An isoleucine at the end of a helix, with hydrophobic residues from neighboring strands beside it, marked the binding site on the target, an alpha/beta fold hydrolase from a Schekmanbacteria bacterium. Farther back along the same helix lay a pair of glutamates. The binder was a nanobody (VHH) of 120 residues.

Target sequence: MFEENIFVENDGIHLEGIISYSEKTKNDSAILLFPPHPKLGGDIKNNVITALSNAFVKNGFFTARFNYRGVGKSEMEDKDISLFDYWDSLDSKNDFTKIIADNNLAAEEIINISSAKSLILVGYSFGTKIAAELSLKQNVSHIVLISPPLSFYDYSKLAQFGGKILFILAENDICLNEDELKLFTKKHSIDAKIELIRGEDHFYRGKEDKIAEISLSFISQ

Starting nanobody: QVQLQESGGGLVQAGGSLRLSCAASGSRSHRLPVGWYRQAPGKQRELLASINFIGRTNYADSVKDRFTISRDNAKNTVYLQINSLKPEDTAVYYCNSELKRLSRPPEDYWGQGTQVTVSS

All structures and outcomes were computed rather than measured, with each mutation judged by how the interface of its predicted complex scored. Residues are numbered sequentially along each chain, not by an antibody scheme.

In the starting model, that isoleucine, the target's I113, was contacted by R31 of the binder's CDR1 and F53 of its CDR2. CDR3 lay against the target's helix around E108, I111 and N112. This design was the first running best.

## Step 1: R101→Y

The mutation R101→Y in CDR3 was computed to be strongly unfavorable and was discarded. The arginine had only grazed the target's E108, yet with tyrosine the complex could not be modelled with confidence. Removing a positive charge near an acidic surface may have mattered, but so slight a contact did not explain so large an effect.

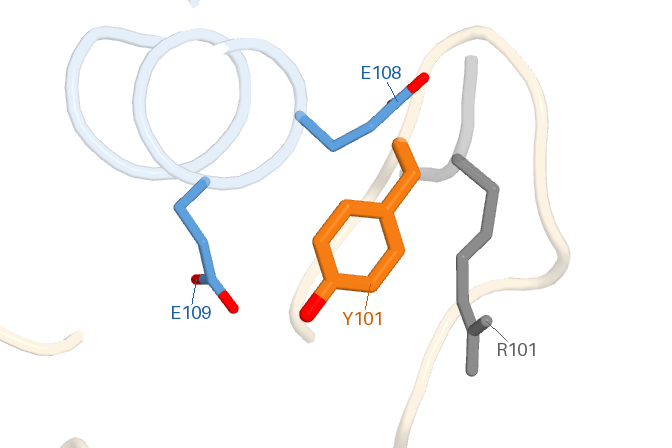
R101→Y beside the target's E108 and E109, with the old side chain in gray, the new one in orange and target residues in blue. In every panel, a dashed line is a polar contact in that particular model; the text counts only contacts that most of the models share.

## Step 2: L32→Y

With L32→Y in CDR1, the design scored far below the running best. Leucine had rested against the target's N112, whereas the tyrosine variant docked differently, its ring just brushing the target's E4. The larger side chain probably did not fit against the helix, and leucine was retained.

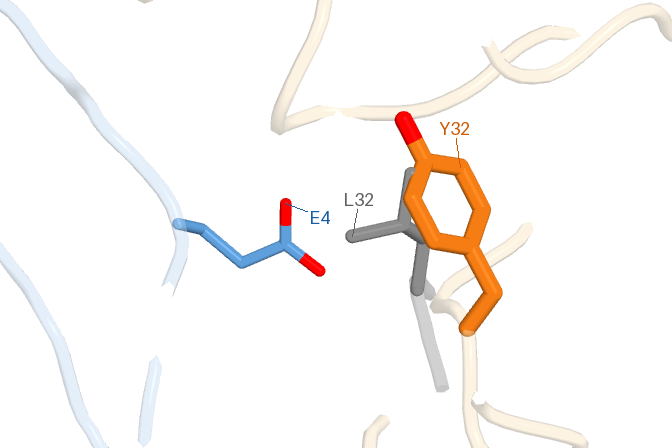
L32→Y near the target's E4, with the old binder superimposed on the new pose.

## Step 3: L102→I

L102→I in CDR3 was predicted to be harmless, but it offered no gain and was not kept. Both residues made a backbone hydrogen bond to the target's E108 and packed against it. Isoleucine exchanged contacts with the target's A107 and I111 for one with Q138, while the binder's R56 stopped packing on the target's T25. The backbone bond, available to either isomer, may explain the tolerance.

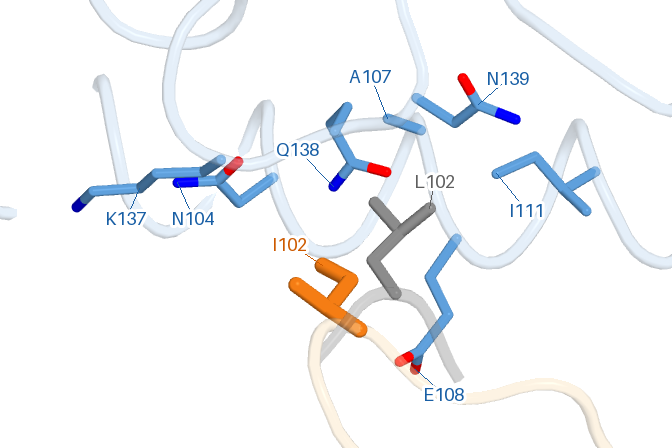
L102→I among the target's A107, E108, I111 and Q138.

## Step 4: N52→R

The variant carrying N52→R in CDR2 was predicted to bind much more weakly and was set aside. Asparagine had formed hydrogen bonds with the target's S115 and the backbone of S114, whereas arginine merely leaned on S115. The binder's R31 also lost its bond to the target's F7 backbone, and new salt bridges elsewhere, to the target's E4 and E108, did not compensate. A short amide apparently matched the distance to this loop better than a long, charged side chain.

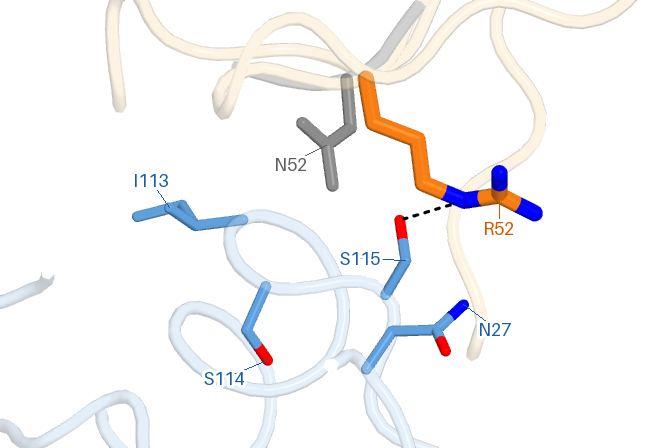
N52→R next to the target's I113, S114 and S115.

## Step 5: F53→I

F53→I in CDR2 was predicted to be very harmful, so phenylalanine stayed. Its ring had packed against the target's I19 and I113, joining a strand to the helix, and isoleucine gave no reliable docking arrangement. Hydrophobicity alone seemed insufficient, perhaps because a branched side chain lacks the reach and flat face of a ring.

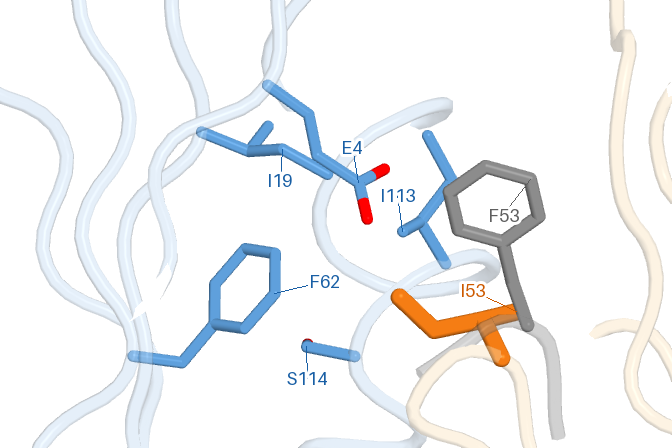
F53→I with the target's I19, F62 and I113.

## Step 6: I54→L

At the next position, I54→L scored below the running best and was dropped. Leucine touched the same target aromatics as isoleucine, Y21 and F62. However, the binder's F53 lost contact with the target's I19, even as the binder's R101 gained a salt bridge to E108. Moving the branch point of one side chain may have disturbed the packing of its neighbor.

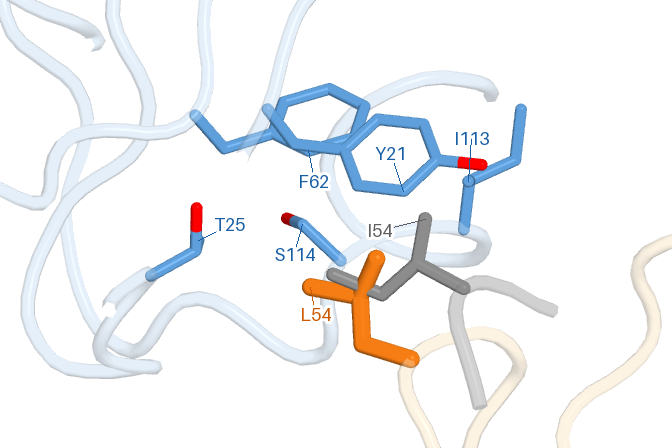
I54→L beside the target's Y21 and F62.

## Step 7: R31→Y

R31→Y in CDR1 was computed to be favorable, and this variant became the running best. Like arginine, tyrosine packed against the target's I6 and I113 and formed a hydrogen bond with the F7 backbone. Elsewhere, the binder's R28 gained packing on the target's L105, and its R101 formed a salt bridge with the target's E108. A rigid ring with a polar tip plausibly suited the hydrophobic patch better than a flexible, charged chain, although the benefit could also have come through those other contacts.

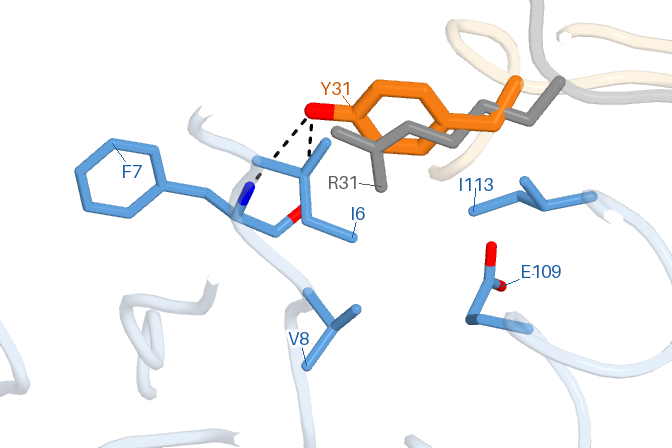
R31→Y with the target's I6, F7 and I113.

## Step 8: R28→F

Made on the design now carrying Y31, R28→F in CDR1 was predicted to be severely harmful and was rejected. Arginine had lain against the target's L105 and paired with E109. With phenylalanine the binder adopted another pose, in which the ring made only glancing contact with the target's E4. A nonpolar ring cannot replace a salt bridge, which may have helped hold the original orientation.

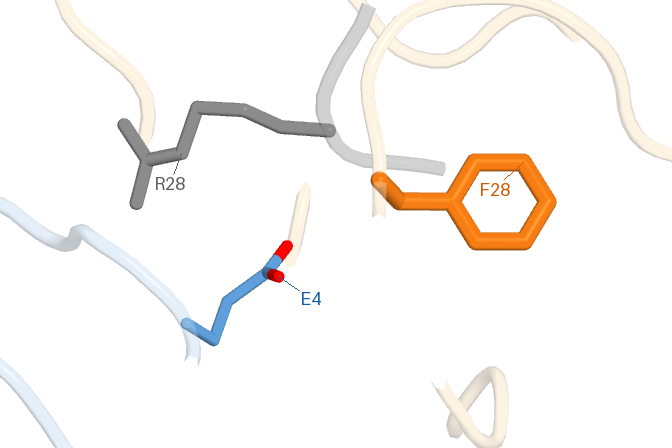
R28→F near the target's E4, with the old binder overlaid on the new pose.

## Step 9: R101→Y

Tried again, this time alongside Y31, R101→Y scored below the running best. Tyrosine now packed against the target's L105, E108 and E109 and formed a hydrogen bond with E109, but the salt bridge to E108 was gone. The binder's CDR1 contacts also changed: R28 and P33 lost their packing on the helix, and Y31 switched its hydrogen bond from the target's F7 backbone to that of N5. The added packing apparently did not repay these changes, and arginine remained.

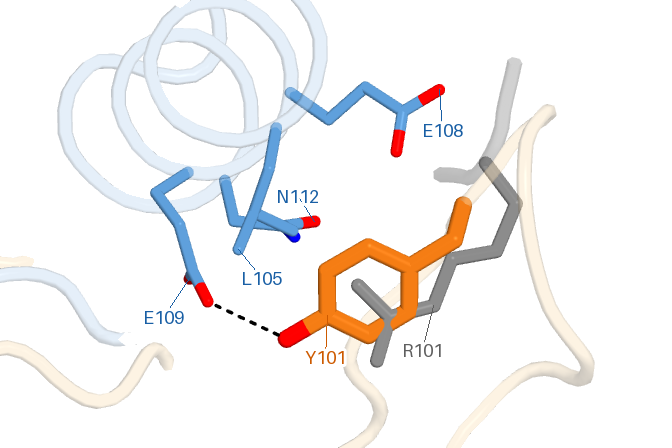
R101→Y beside the target's L105, E108, E109 and N112.

## Step 10: Y31→F

Y31→F gave a design predicted to bind far more weakly, so tyrosine was kept. Phenylalanine still contacted the target's I6 and I113 and even reached I19, but without a hydroxyl it made no hydrogen bond to the F7 backbone. The binder's R28 and K100 also lost their packing on the target's L105 and I111, respectively. Both arginine and tyrosine had supplied the bond to F7, which suggested that this position needed a donor as well as a packing surface.

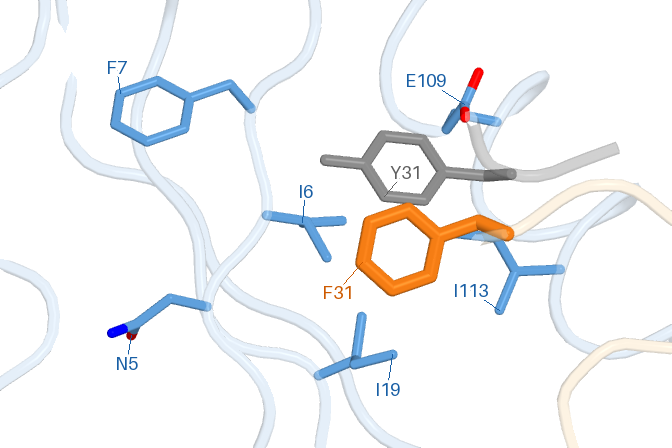
Y31→F among the target's I6, F7, I19 and I113.

## Step 11: K100→R

The mutation K100→R in CDR3 was predicted to be helpful and joined Y31 in the running best. Arginine preserved lysine's packing on the target's I111 and its backbone hydrogen bond to N112, and it added hydrogen bonds to the target's backbone at I111 and A116. Since the charge was unchanged, the gain probably came from the broad guanidinium group, which can donate to separate carbonyls at once.

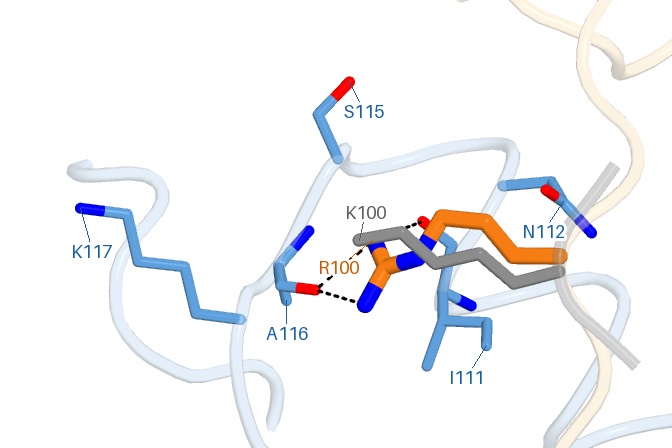
K100→R with the target's I111, N112 and A116.

## Step 12: R56→M

R56→M in CDR2 scored about level with the running best and was not adopted. Arginine had packed on the target's T25 and bonded to the backbone of S22 and T25, while methionine settled against N27 instead. The binder's L102 also lost contact with the target's L119. Hydrogen bonds to this loop seemed to be worth little, possibly because water could satisfy the same groups.

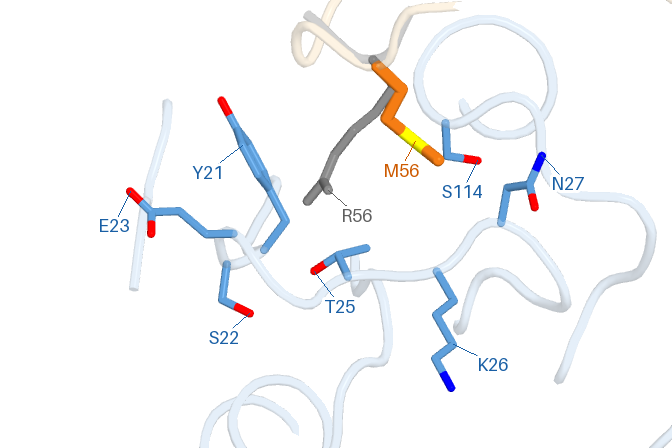
R56→M near the target's S22, T25 and N27.

## Step 13: E98→S

E98→S in CDR3 was computed to be highly unfavorable, and glutamate was retained. Either side chain scarcely reached the target's N112, so direct contacts did not explain the result. The binder's R28 and R56 lost their packing on the target's L105 and T25, respectively, which left open the possibility that E98 helped organize the binding loops.

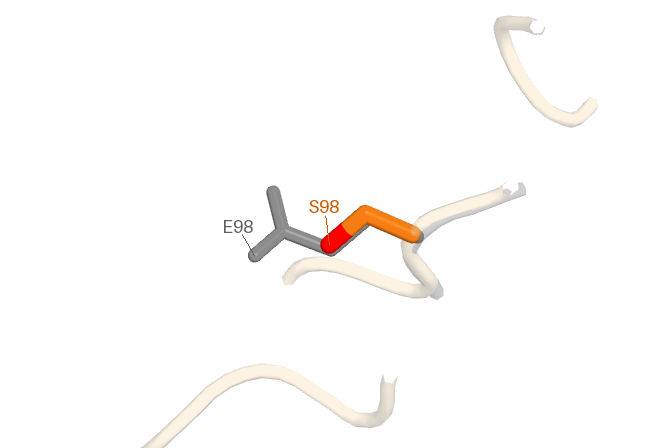
E98→S, with no target residue close enough to be drawn.

## Step 14: R28→S

With R28→S, the design scored far below the running best and was abandoned. By this stage the arginine packed against the target's L105 and E109 and formed salt bridges with both E108 and E109. Serine hardly reached E109, and the binder's R100 lost its bonds to the target's I111 and A116 backbone. Together with the phenylalanine result, this suggested a need for both length and positive charge.

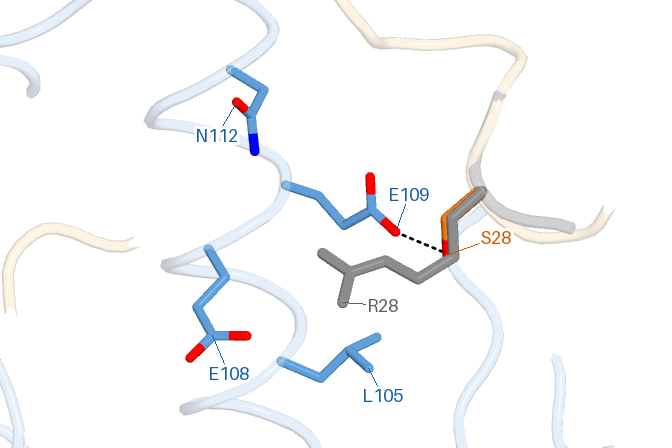
R28→S beside the target's L105, E108 and E109.

## Step 15: F53→V

The F53→V variant was predicted to bind much more weakly and was not carried forward. In place of the ring's packing on the target's I19 and I113, valine yielded no dependable model of the complex. It is branched like isoleucine and smaller still, so it probably also failed to span those two residues.

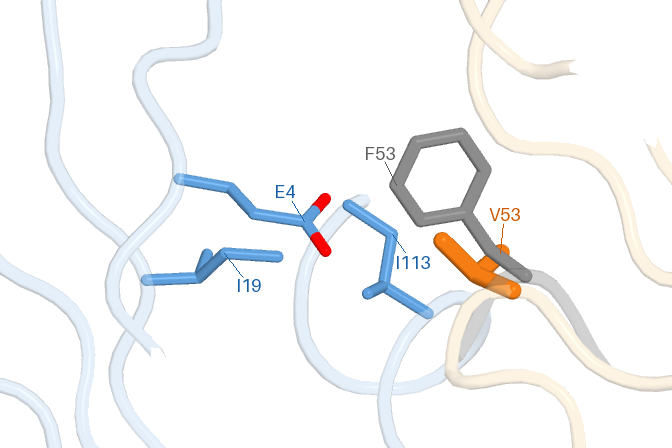
F53→V with the target's E4, I19 and I113.

## Step 16: F53→H

F53→H was computed to be unfavorable, leaving the running best unchanged. Histidine kept contact with the target's I113 but gave up I19, instead touching E4 and forming a hydrogen bond with it. The binder's R28, R56 and L102 also lost contacts. The penalty was smaller than those for isoleucine and valine, consistent with a site that preferred a flat ring, ideally a nonpolar one.

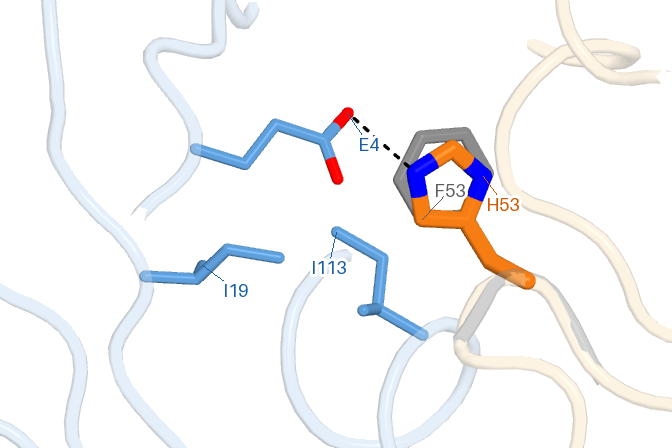
F53→H beside the target's E4, I19 and I113.

## The resulting design

The best design overall carried R31→Y/K100→R. It scored far above the starting nanobody, and its interface was predicted with confidence.

Final nanobody: QVQLQESGGGLVQAGGSLRLSCAASGSRSHYLPVGWYRQAPGKQRELLASINFIGRTNYADSVKDRFTISRDNAKNTVYLQINSLKPEDTAVYYCNSELRRLSRPPEDYWGQGTQVTVSS

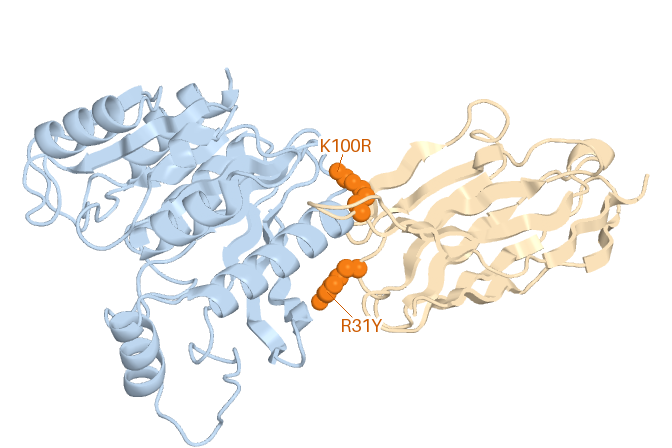
The whole final complex, with the target in pale blue, the binder in pale orange and the side chains changed by R31→Y/K100→R as orange spheres.

Around the target's I113, the predictions favored aromatic rings on the binder: a tyrosine at position 31, able to bond to the target's F7 backbone, and a phenylalanine at 53, reaching its I19. Beside them, they favored isoleucine at binder position 54 against the target's Y21 and F62, and a short polar asparagine at 52 against S115.

Along the helix, they favored arginines at binder positions 28 and 101, facing the target's acidic E108 and E109 patch, and another at 100 to bond with the target's backbone at I111 and A116. Leucine at binder position 32 and glutamate at 98 were best left in place, while 56 tolerated methionine and 102 tolerated isoleucine. The changes to avoid, by these predictions, were removing the positive charges facing the glutamates, losing the donor at 31 or the nonpolar ring at 53, and adding bulk at 32 or 52.